The target is the biotin/lipoyl attachment protein of Bacillus subtilis.

Target sequence: TVSIQMAGNLWKVHVKAGDQIEKGQEVAILESMKMEIPIVADRSGIVKEVKKKEGDFVNEGDVLLELSNSTQ

Starting minibinder sequence: SMIEDLEDAKSFVEELRKKALVGKEAEINNAIIKIRKNHASQVNEELLEKFKKLFRIIRKLPKDKEKQKKYYKQFIDTLQEMIDIAKEQSN

This is the structural model for those sequences.
């Protein structure tokens, strides 16, 4: 999975289910405390599900992406 | 402390620079997020601008490791500025 590390508003989501992502890729932008904070993939994989959408308020620990080739 | 955490982050990036390692964008990003989150009450407007700069550098890190070397120095220098600012804020 790719998780949210800080509470904030999900400003942009760059990926959707079915997309291939790579480690180091910016997958979303979080707006928190007047900063635009990148959410950066810490592993490669195919996005199985995007669990949050643009405009959502999110909390630390929330799952943003579920990946198909993660440990099951 | 924030100063210790900033020094640890600086040391991490210095090691990446010395070893010419790439692909550590998530690790760098997570380290900066943790510092901002854990020490939020100590971040004044001057430090806030430095955090914004760090995230801009992270978003611009190139895959080409020769180009990344330039960004590592800028990242390290910014962290040192933040350490200096934090030391000036001590009671």
């Amino acid at each position: 999975t790719v998780s949210i590390q800080m509470a904030g508003n999900l400003w942009k989501v760059h990926v959707k289910a079915g997309d291939q992502i790579e480690k180091g890729q910016e997958v979303a932008i979080l707006e928190s405390m007047k900063m635009e904070i990148p959410i950066v993939a810490d592993r490669s994989g195919i996005v199985k599900e995007v669990k949050k959408k643009e405009g959502d308020f999110v909390n630390e620990g929330d799952v943003l992406l579920e990946l198909s080739n993660s440990t099951q | 402390s924030m100063i210790e955490d900033l020094e640890d982050a600086k040391s991490f990036v210095e090691e990446l620079r010395k070893k010419a390692l790439v692909g550590k964008e998530a690790e760098i990003n997570n380290a900066i997020i943790k510092i901002r989150k854990n020490h939020a009450s100590q971040v004044n407007e001057e430090l806030l601008e430095k955090f914004k700069k760090l995230f801009r550098i992270i978003r611009k890190l190139p895959k080409d490791k020769e180009k990344q070397k330039k960004y590592y120095k800028q990242f390290i220098d910014t962290l040192q500025e933040m350490i200096d600012i934090a030391k000036e804020q001590s009671n």

All structures here are predicted, and every verdict on binding is computed from their interfaces rather than measured.

## Round 1: R36V

Arg36, on binder helix 2, lies against the target's Met6, Met33 and Met35. Replacing it with valine is predicted to stabilize the complex, and this design becomes the parent for the next round.

Val36 meets the same methionines. Binder Ala40 now reaches target Met33, while binder Lys37 loses its hydrogen bond to the backbone of target Gln5. A methionine patch is nonpolar, so it probably suits a hydrocarbon side chain better than a charge that is costly to shield from water.

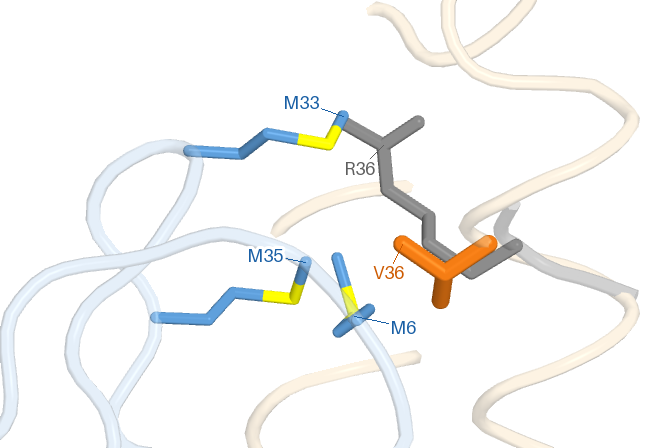
R36V beside target Met6, Met33 and Met35, with the old side chain gray, the new one orange and target residues blue. Throughout, dashed lines are the polar contacts of just the one model drawn; a bond that most other predictions lack is treated as absent in the text.

## Round 2: V36L, L47I, P62T

Binder Val36 sits on the methionine patch, whereas Leu47 and Pro62, on helix 3, have no consistent contact with the target. Predicted binding is improved, and all three substitutions pass into the parent.

Leu36 keeps the methionine contacts, Thr62 meets target Val40, and Ile47 stays off the interface. Binder Lys37 regains its hydrogen bond, though the backbone of binder Gly23 loses one to target Lys23. Leucine may fill the patch more fully and threonine may widen the interface, but their contributions cannot be separated.

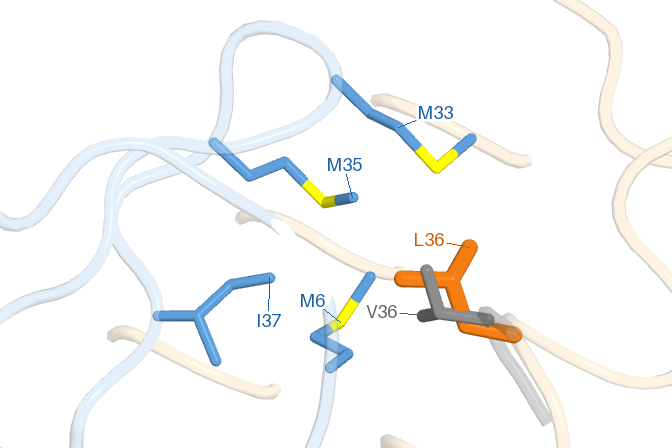
V36L with target Met6, Met33, Met35 and Ile37.

## Round 3: A31I, D84N

Neither Ala31 on binder helix 2 nor Asp84 on helix 4 engages the target. The substitutions leave predicted binding essentially unchanged, so the parent stays. Ile31 and Asn84 also find no partner, which probably explains why added bulk and a lost charge matter so little.

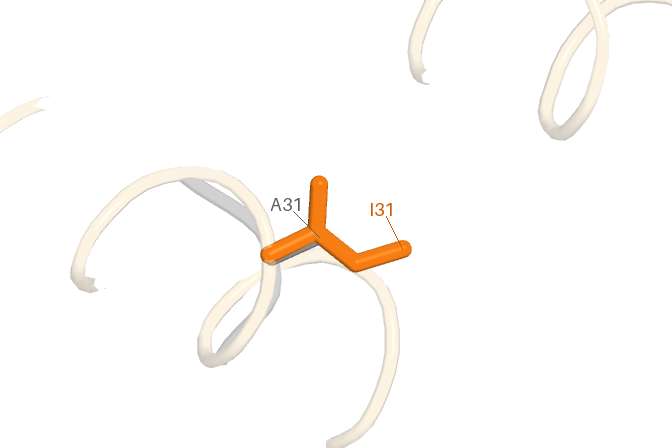
A31I, with no target residue near enough to draw.

## Round 4: E25V, F51M

Glu25 on binder helix 2 rests against target Gly24, and Phe51 on helix 3 grazes target Met35. The variant is a poorer predicted binder and is set aside.

Val25 leaves Gly24 and only brushes target Val40, while Met51 remains marginal at Met35. A new hydrogen bond from binder Asn30 to target Gln5 does not compensate. The cost could lie in the lost Gly24 contact, valine's low helix propensity or the removal of an aromatic ring.

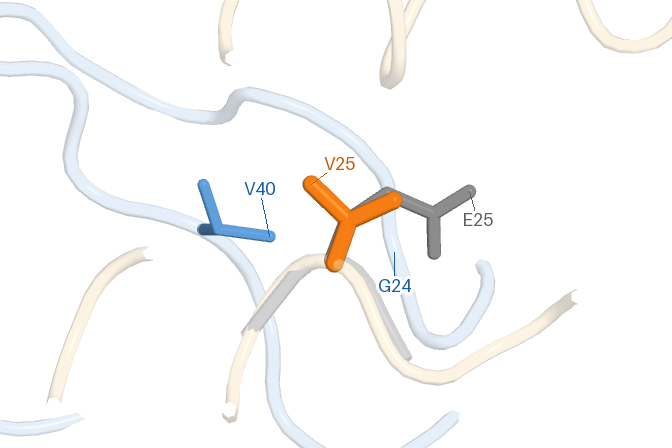
E25V with target Gly24 and Val40.

## Round 5: S11N, L48G

Ser11 on binder helix 1 is off the interface, while Leu48 on helix 3 leans on target Met35. Predicted binding is slightly improved, making this the new parent.

Asn11 gains no contact. Gly48 hardly reaches Met35, but binder Phe51 now settles against that methionine. Removing the leucine may let the ring approach, offsetting glycine's usual cost in a helix, although L48G is not tested alone.

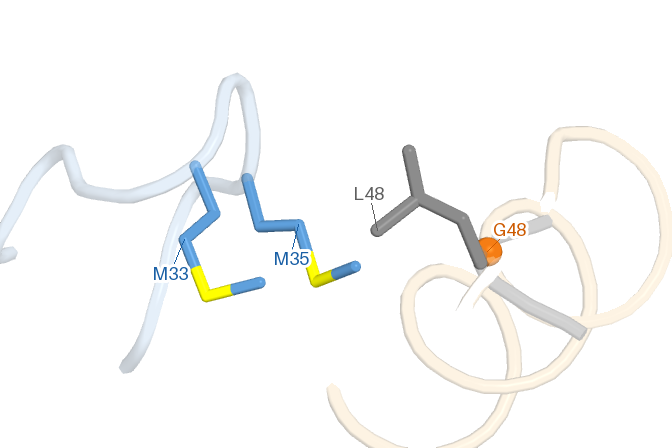
L48G with target Met33 and Met35.

## Round 6: V22K, D84N

Val22 lies in a binder loop and, like Asp84, makes no lasting contact with the target. The complex is predicted to be about as stable as before, and the parent is kept. Neither new residue engages the target, so the shift toward positive charge seems too remote to matter.

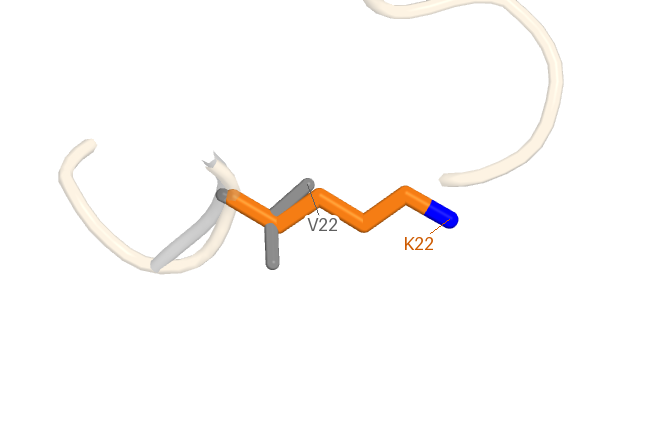
V22K, with no target residue within drawing range.

## Round 7: K37F, I58N

Lys37 on binder helix 2 hydrogen-bonds to the target's Gln5 backbone, lies along Met6 and forms a salt bridge with Glu60. Binder Ile58, on helix 3, touches target Pro38. Together the substitutions are predicted to destabilize the complex severely, and they are dropped.

Phe37 contacts Met6 and Glu60 but can make neither polar interaction, and Asn58 loses Pro38. Binder Ala26 also parts from target Val40, and binder Phe55 from target Met35. Both changes plausibly hurt, since one puts a nonpolar ring beside a carboxylate and the other replaces a hydrophobic contact with an amide.

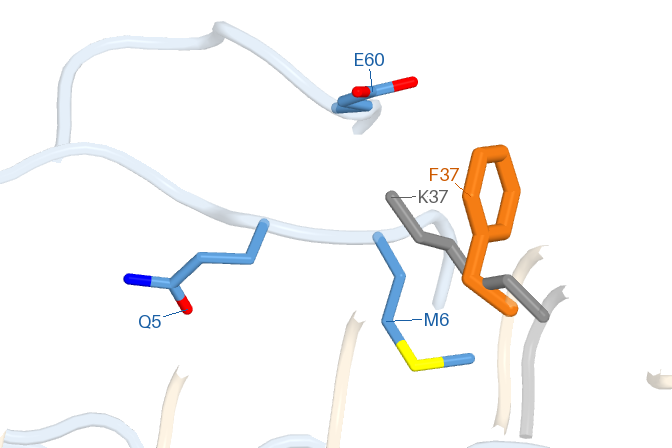
K37F with target Gln5, Met6 and Glu60.

## Round 8: A31I

Binder Ala31, which has no target partner, is now changed on its own. Predicted binding holds level, and the parent remains. Ile31 again stays clear of the target, which also suggests that round 3 did not conceal two opposing effects.

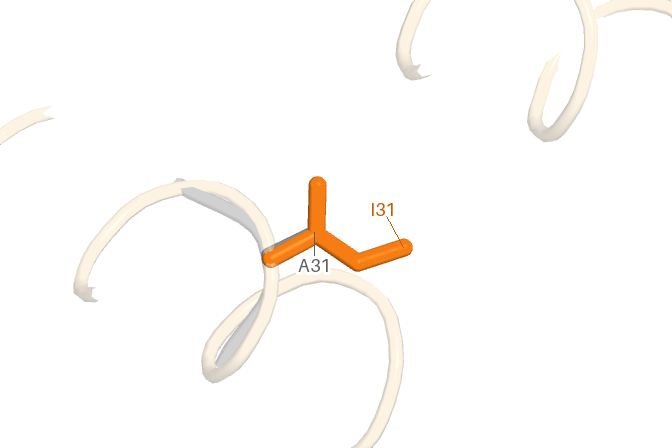
A31I, with no target residue close enough to show.

## Round 9: N11K, R17Y, N44D

Asn11 and Arg17 on binder helix 1, and Asn44 in a loop, all lie outside the interface. The result is neither a better nor a poorer predicted binder and is not carried forward. None of the replacements reaches the target, and an added contact between binder Thr62 and target Glu26 brings no evident benefit.

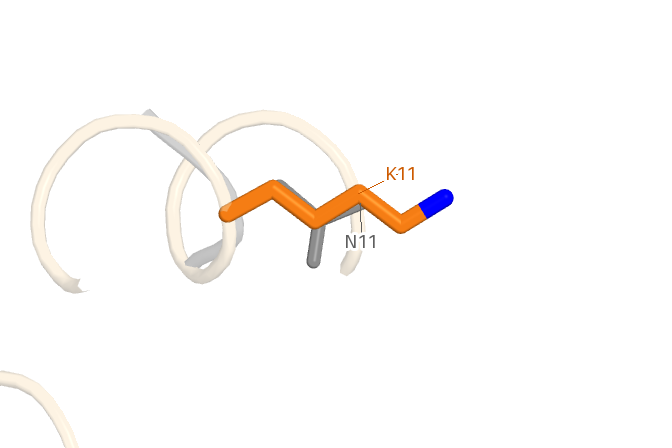
N11K, with no target residue nearby to draw.

## Round 10: G23Y, G48V

The binder's loop residue Gly23 skims target Lys23, and its Gly48 skims target Met35. With side chains added at both sites, predicted binding is reduced, so the parent keeps its glycines.

Tyr23 now lies against Lys23 and Val48 against Met35, so the contacts alone do not explain the loss. The loop may need glycine's backbone freedom, or the branched valine may fit helix 3 poorly.

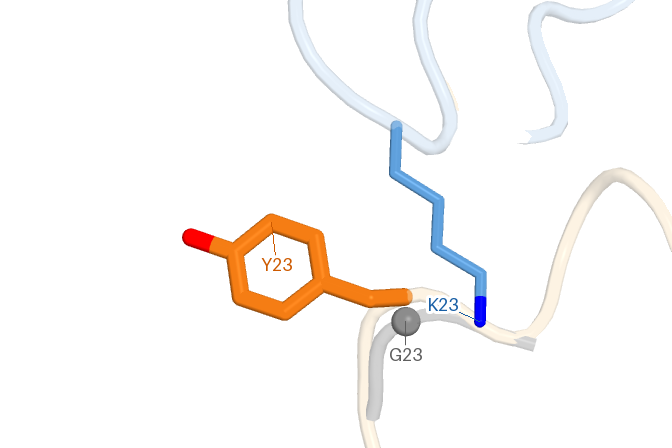
G23Y with target Lys23.

## Round 11: T62V, L79I

Binder Thr62 touches target Val40, while Leu79 on helix 4 has no target contact. This pair is predicted to destabilize the complex and is discarded.

Val62 contacts target Gln25, Glu26 and Val40, and Ile79 remains uninvolved. Binder Glu25 loses target Gly24, and binder Arg59 fits less closely against Glu26. Valine resembles threonine in size but lacks the hydroxyl, which may be preferable beside these polar residues. L79I could also disturb the binder's own fold.

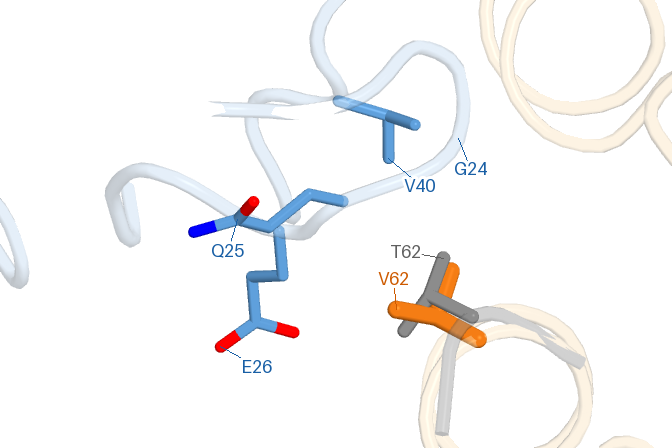
T62V with target Gly24, Gln25, Glu26 and Val40.

## Round 12: G23Q, A26W

Binder Gly23 lightly touches target Lys23, and Ala26 on helix 2 nestles against target Val40 and Asp42. The substitutions give a poorer predicted binder, leaving the parent in place.

Gln23 still only grazes Lys23. Trp26 keeps alanine's partners and extends to target Gln5, but binder Thr62 loses Val40. The large ring may wedge the surfaces apart, though loss of the loop glycine, shared with round 10, could equally be responsible.

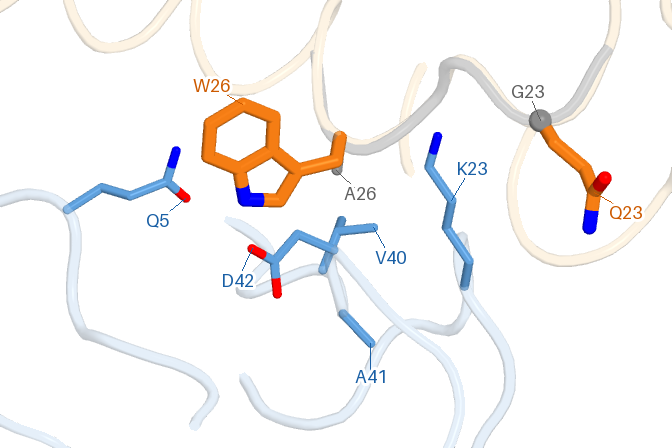
A26W and G23Q with target Gln5, Lys23, Val40, Ala41 and Asp42.

## Round 13: G23Y, N29V, K37R

Asn29 on binder helix 2 hydrogen-bonds to the backbone of target Pro38 and touches Val40. Binder Gly23 borders target Lys23, and binder Lys37 engages target Gln5, Met6 and Glu60. Predicted binding is reduced, and the parent stands.

Arg37 preserves lysine's hydrogen bond and salt bridge, and Tyr23 again meets Lys23. Val29 loses the backbone hydrogen bond and scarcely reaches Pro38 or Val40. That loss and the replaced glycine are likelier causes than the conservative K37R, though none is isolated.

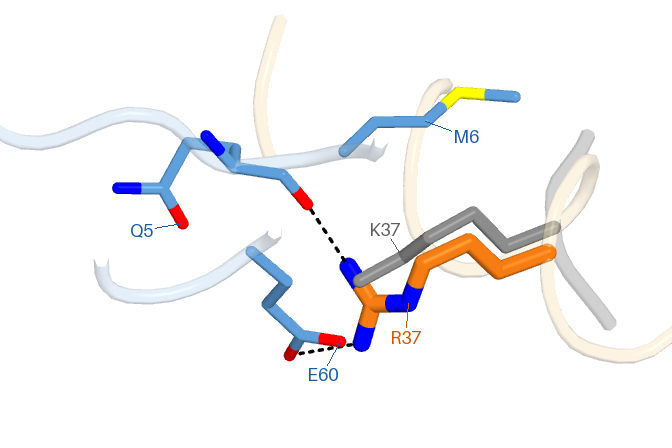
K37R with target Gln5, Met6 and Glu60.

## Round 14: N29I, L36F, T62H

In the parent, Asn29 bonds to the target's Pro38 backbone, Leu36 covers the methionine patch and Thr62 meets target Val40. The variant is a far poorer predicted binder and is not kept.

Ile29 touches Pro38 and Val40 without the hydrogen bond. Phe36 retains target Met6 and Met33 but loses Met35, and His62 trades Val40 for target Glu26. Binder Glu25 and Ala26 lose their contacts too, suggesting that the bulkier residues together shift helix 2 out of position.

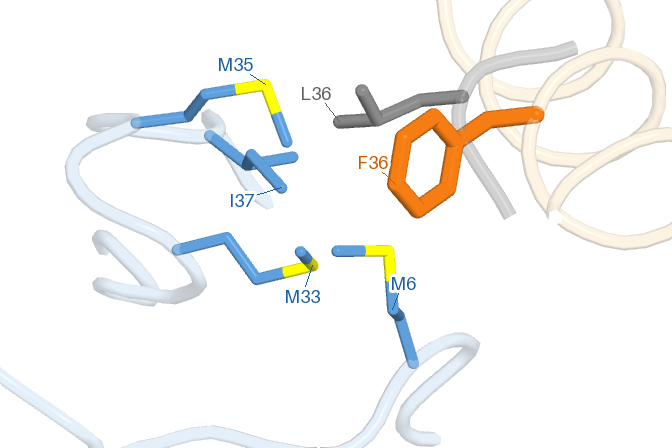
L36F with target Met6, Met33, Met35 and Ile37.

## The final design

The best design is the parent from round 5, which differs from the start by S11N, R36L, L47I, L48G and P62T. It is a far better predicted binder than the starting design, and its interface is modelled with confidence.

Final sequence: SMIEDLEDAKNFVEELRKKALVGKEAEINNAIIKILKNHASQVNEEIGEKFKKLFRIIRKLTKDKEKQKKYYKQFIDTLQEMIDIAKEQSN

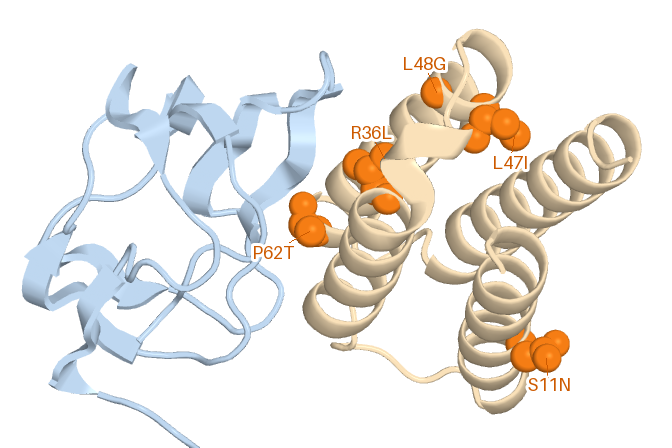
The whole final complex, with the target pale blue, the binder pale orange and side chains that differ from the start as orange spheres.

## What the predictions favor

Binder helices 2 and 3 carry the interface. At its nonpolar center, the predictions favor a medium-sized aliphatic residue such as leucine at binder position 36, facing target Met6, Met33 and Met35. Binder Ile33, Phe51, Phe55 and Ile58 extend this cover across target Met6, Met35, Ile37 and Pro38, with glycine at binder position 48 possibly making room.

Around that center, the favored design keeps Asn29 and Lys37 for hydrogen bonds to the target backbone. Salt bridges join binder Lys37 to target Glu60, binder Glu27 to target Lys23, binder Arg59 to target Glu26 and Glu36, and binder Lys63 to target Glu26. Near the edge, the binder retains Glu25 and the small residues Gly23, Ala26 and Thr62.

The predictions argue against arginine on the methionine patch. Less certainly, because the substitutions come in groups, they disfavor aromatic rings at binder positions 26, 36 and 37, nonpolar replacements for Asn29, asparagine at 58, valine or histidine at 62, and the loss of Gly23. The changes tried away from the interface at binder positions 17, 22, 31, 44 and 84 offer no predicted gain.